Engineer: The binder covers a broad, mostly helical surface on a tetratricopeptide repeat protein from Cyanophyceae.

The target sequence is: ALAILQPINHREFEANSLGGLGNAYKSLGQYQEAIGFYQQSLEIAREIGYRLGEGMSLGGLGNAYYSLGQYQEAIGFYQQFLEIKREIGNRLVEGITWFNLGIALEKENRKLDAIGAFRNSRQLFQSMELDANVQMAENEIQRIEANSATPSHSNRNWLKNATNFLWRVVRAQFRQRG

The starting minibinder, 76 residues long, is: MSVDDFSDEDEERFERYLDLMLEAKRIFEIARRNGDGDDDKSRLGDDDAIEWLEQDDRNIKLLEEFLEERRRRRRR

What does that surface offer?

Analyst: A mix of nonpolar patches, polar side chains and lysines, met mainly by two binder helices. All the structures and binding effects we discuss are computed, not measured.

Engineer: What does F14T/E51V do to the starting design?

Analyst: Binder Phe14 rests on target His10, while binder Glu51 forms a salt bridge with target Lys85 and a hydrogen bond with Asn90. The predicted loss is large, and no reliable pose emerges. Losing the ring, the charge or both could be responsible.

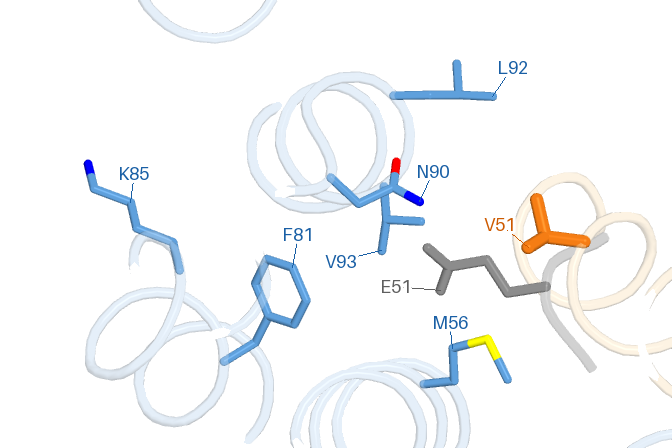
E51V near target Met56, Lys85 and Asn90, with the old side chain gray, the new one orange and target residues blue. Throughout, dashed lines are the polar contacts of just the one model drawn; the discussion ignores those that don't recur across predictions.

Engineer: And D46E/E51R?

Analyst: Binder Asp46 pairs with target Lys26, as Glu51 does with Lys85. Computed binding goes down, with the placement uncertain. Arginine may repel Lys85, though the longer acid at 46 could also fit poorly.

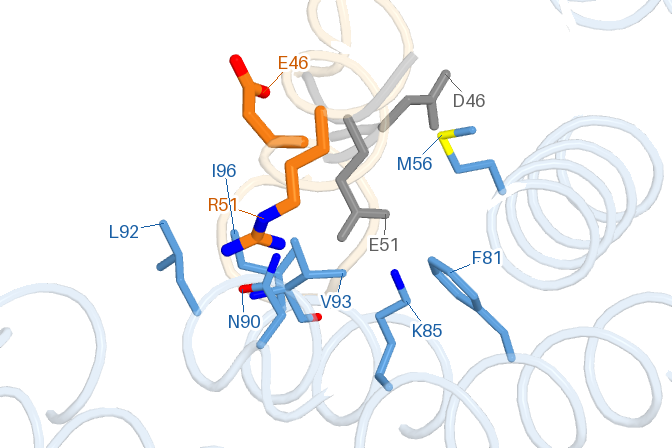
D46E/E51R with target Met56, Lys85 and Asn90.

Engineer: What about F14L/L44V?

Analyst: Binder Phe14 touches target His10, and binder Leu44 sits against target Ile96, Phe99, Phe125 and Met136. The predicted effect is strongly negative, leaving no dependable contacts to read. Both replacements are nonpolar but smaller, so size or shape probably matters at one site or both.

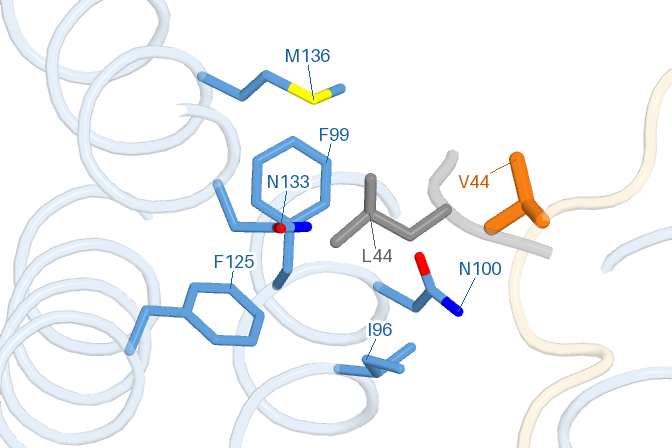
L44V with target Ile96, Phe99, Phe125 and Met136.

Engineer: How does S42P fare?

Analyst: Ser42, early in the binder's second helix, grazes target Tyr66, Phe99 and Ile103. There is a predicted loss, and the pose is unresolved. Proline restricts the backbone and might disturb the interface residues that follow.

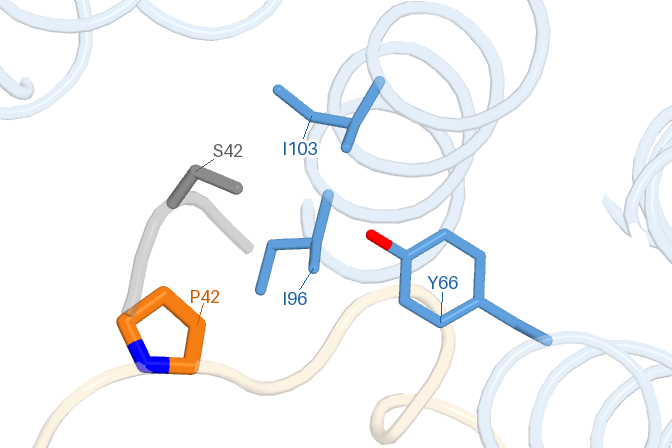
S42P with target Tyr66, Ile96 and Ile103.

Engineer: What happens with L44F alone?

Analyst: Binder Leu44 occupies the nonpolar patch around target Phe99. Computed binding falls, with no trustworthy placement. The ring may be too bulky or rigid for a site that accommodates leucine.

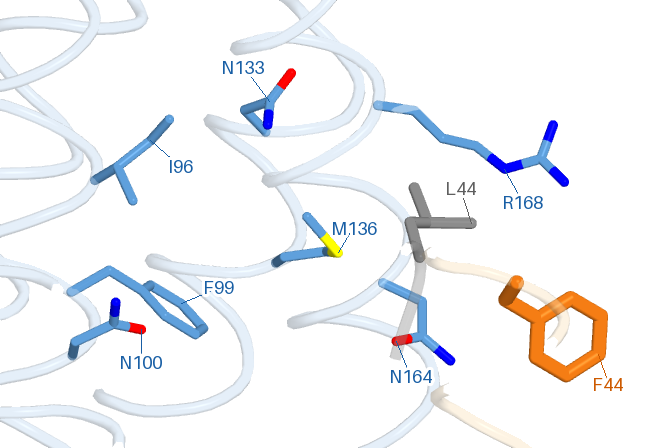
L44F with target Ile96, Phe99 and Met136.

Engineer: And F28S?

Analyst: Phe28, in the binder's first helix, only brushes target Ser27. Computed binding is about unchanged, so the starting design remains the current lead. Serine lightly contacts target Asn23, Ala24 and Ser27, while binder Met21 picks up target Asn16 and binder Asp48 picks up target Gly60. The ring seems to contribute little here.

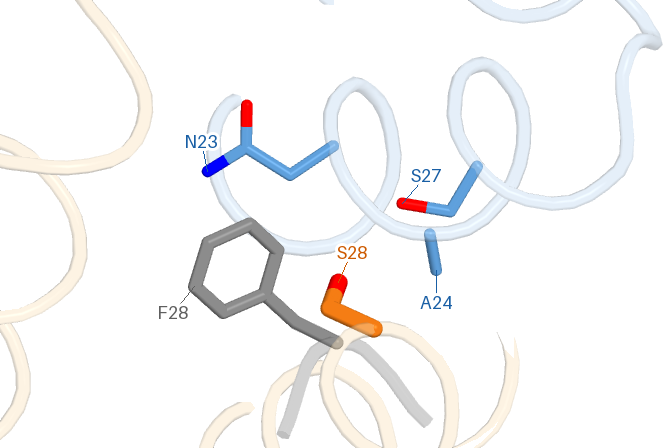
F28S with target Asn23, Ala24 and Ser27.

Engineer: What does D46I do?

Analyst: Binder Asp46 has its salt bridge to target Lys26 and lies against Asn63. Computed binding drops sharply, and the variant has no credible pose. Isoleucine cannot pair with lysine, which suggests that this charge pair matters, although its branched shape may also interfere.

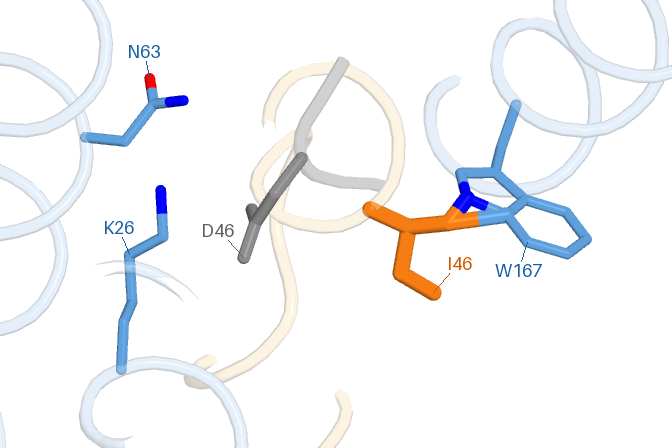
D46I with target Lys26, Asn63 and Trp167.

Engineer: How about G37Y?

Analyst: Gly37, in a binder loop, just reaches target Tyr31. The predicted effect is neutral, and the substitution is not kept. Binder Asn59 gains contact with target Asn16, but the new tyrosine finds no lasting partner, probably why it adds nothing.

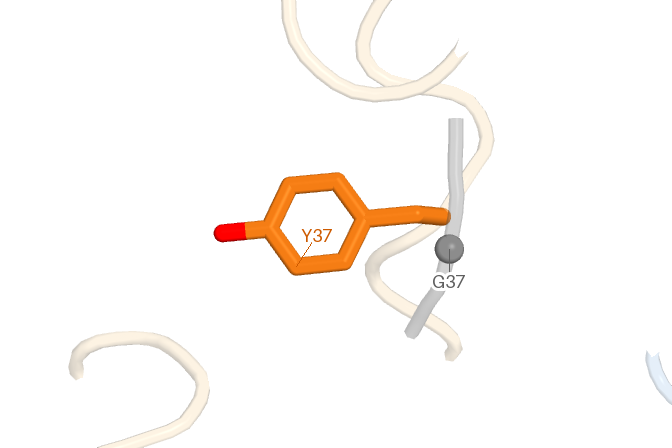
G37Y, with no target residue near enough to draw.

Engineer: And R43L/N59D?

Analyst: Both are in the binder's second helix. Arg43 hydrogen-bonds to target Asn63 and Tyr78, and Asn59 leans on target Phe13. The predicted effect is positive, making this variant the current lead.

Leu43 lies against target Asn63, Tyr66 and Asn100, while Asp59 keeps Phe13 and adds a hydrogen bond to target Asn16. Binder Asp48 trades a hydrogen bond to the target's Gly60 backbone for one to Tyr38, and binder Asp40 loses target Tyr66. The Asn16 bond may help, as may removing a positive charge near the target's lysines, but neither substitution can be credited alone.

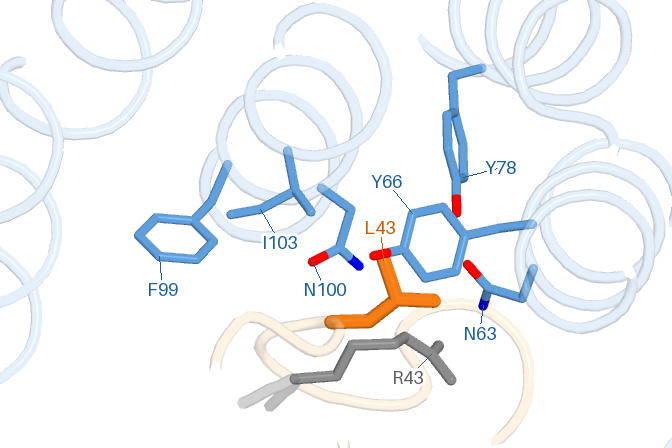
R43L with target Asn63, Tyr66, Tyr78 and Asn100.

Engineer: On that background, what about K41Y?

Analyst: Binder Lys41 has only glancing contact with target Arg156. Computed binding holds about level, and lysine stays. Tyrosine makes no steady contact, and binder Asp47 loses touch with target Phe81. Position 41 appears peripheral.

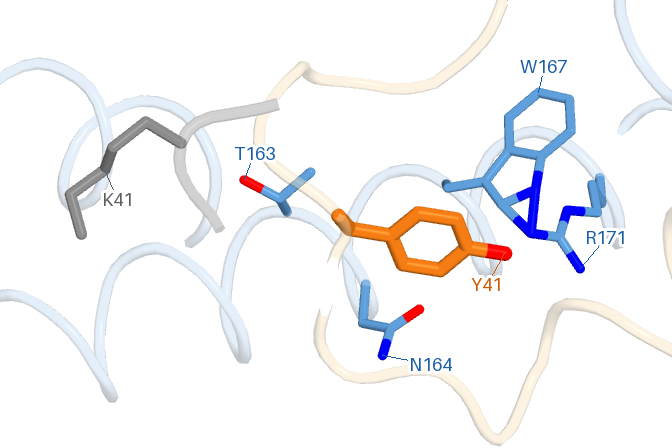
K41Y with target Thr163, Asn164, Trp167 and Arg171.

Engineer: What comes of R13D?

Analyst: Arg13, in the binder's first helix, scarcely meets target His10. Computed binding goes up, so R13D joins the current lead. Asp13 rests against His10 and hydrogen-bonds to it, the pose shifts, and binder Leu43 reaches target Ile103, while the Asp47 contact with target Phe81 is lost here too. A short carboxylate plausibly suits histidine better, since it can accept a hydrogen bond from the ring.

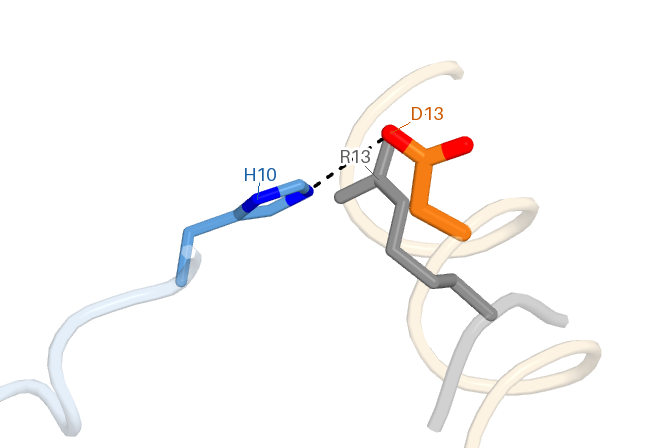
R13D with target His10.

Engineer: And L20E/E65L?

Analyst: Binder Leu20 lies on target Ser17, and binder Glu65 skims target Leu2. The result is a predicted loss. Glu20 hydrogen-bonds to Ser17 and touches target Leu21, while Leu65 has no stable partner. Binder Tyr17 gains target Ser17, and binder Met1 loses target Pro7. Partly burying a charge may cost more than the hydrogen bond returns, but the contacts don't settle the cause.

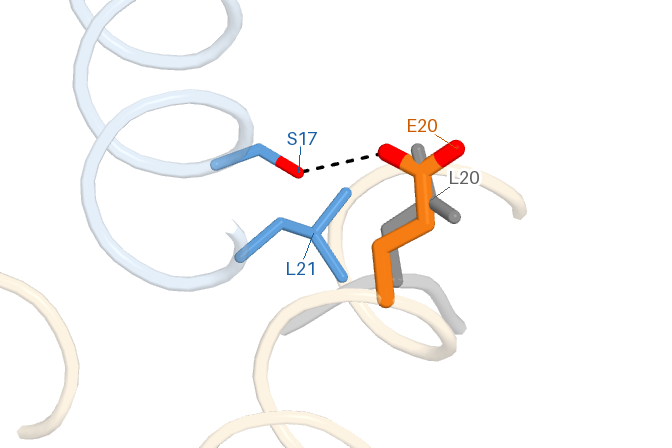
L20E with target Ser17 and Leu21.

Engineer: How does L44G/D59T compare?

Analyst: Binder Leu44 covers its nonpolar patch and bonds through its backbone to target Asn100, while binder Asp59 engages target Phe13 and Asn16. A large predicted loss follows, without a reliable pose. Glycine removes the packing side chain and may loosen the helix, though losing the acid could contribute too.

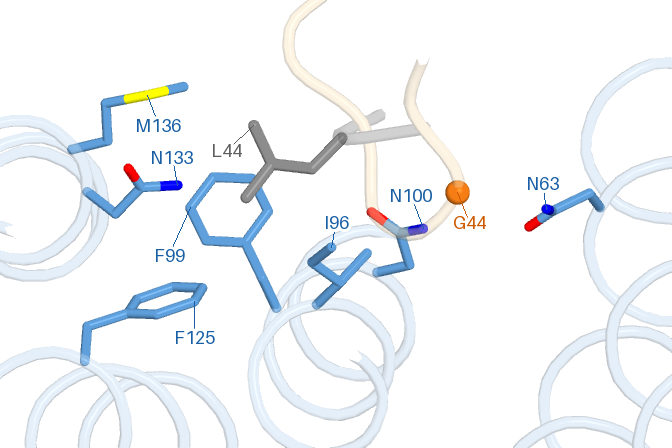
L44G with target Ile96, Phe99, Asn100 and Met136.

Engineer: What about D48E/Q55F?

Analyst: Binder Asp48 pairs with target Lys26 and hydrogen-bonds to Asn63, and binder Gln55 rests on target Met56. Computed binding goes down steeply, and the placement is unclear. Glutamate keeps the charge, so its extra length or the new ring's bulk may be the trouble.

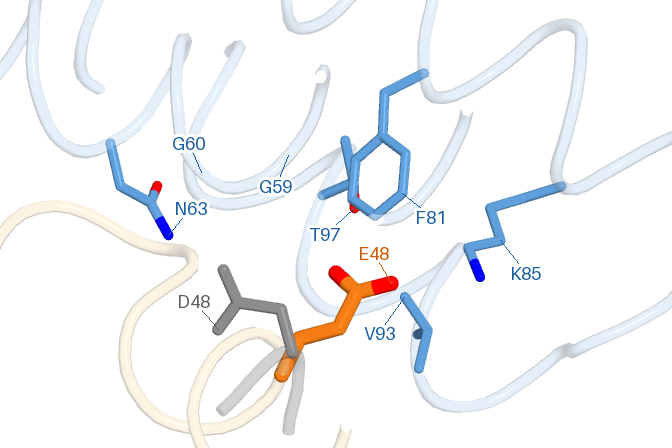
D48E with target Gly59, Gly60, Asn63 and Phe81.

Engineer: And D56L?

Analyst: Asp56, in the binder's second helix, makes only faint contact with target Asn16 and Gly20. This brings a predicted gain, and the substitution is carried forward. Leucine settles against both residues. Glycine leaves room on a helix surface, which a nonpolar side chain probably fills more favorably than an acid that must shed water.

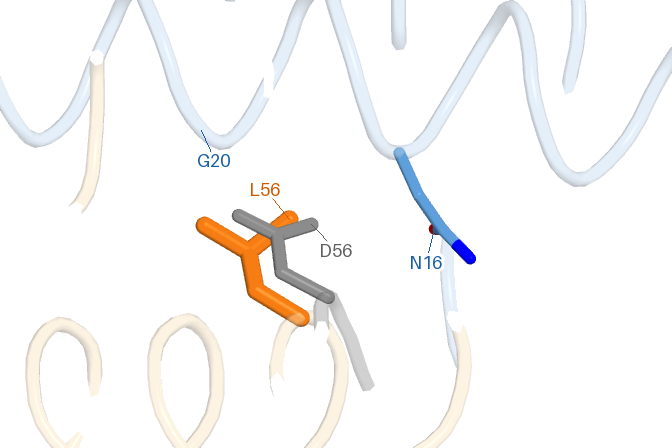
D56L with target Asn16 and Gly20.

Engineer: Which design is best overall?

Analyst: The one carrying R13D/R43L/D56L/N59D, with a large predicted gain over the start and a confidently modelled interface.

Its sequence is: MSVDDFSDEDEEDFERYLDLMLEAKRIFEIARRNGDGDDDKSLLGDDDAIEWLEQLDRDIKLLEEFLEERRRRRRR

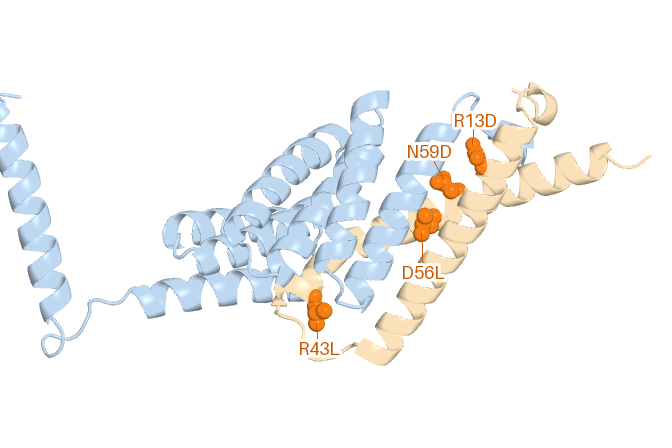
The final complex, with the target pale blue, the binder pale orange and the side chains of R13D/R43L/D56L/N59D as orange spheres.

Engineer: So what does this target want from a binder?

Analyst: The predictions favor acids facing its lysines: binder Asp46 and Asp48 at target Lys26, and binder Glu51 at target Lys85. Of these, only Asp46 is tested alone. They favor leucine at binder position 44, against target Ile96, Phe99 and Met136, and at 56, over target Gly20. Aspartate suits position 13, beside target His10, while Leu43 and Asp59 are supported only as a pair.

Binder Phe14, Tyr17 and Met21 cover the area around target Phe13, and binder Trp52 spans target Asn16 to Met56. Large nonpolar or aromatic side chains look appropriate there, judging mostly from contacts.

The predictions argue against isoleucine at 46, phenylalanine at 44 and proline at 42. Paired substitutions also caution against shrinking Leu44, lengthening the aspartates at Lys26, removing the acid at 51 or adding one at 20. Tyrosine at the peripheral positions 37 and 41 brings no predicted benefit.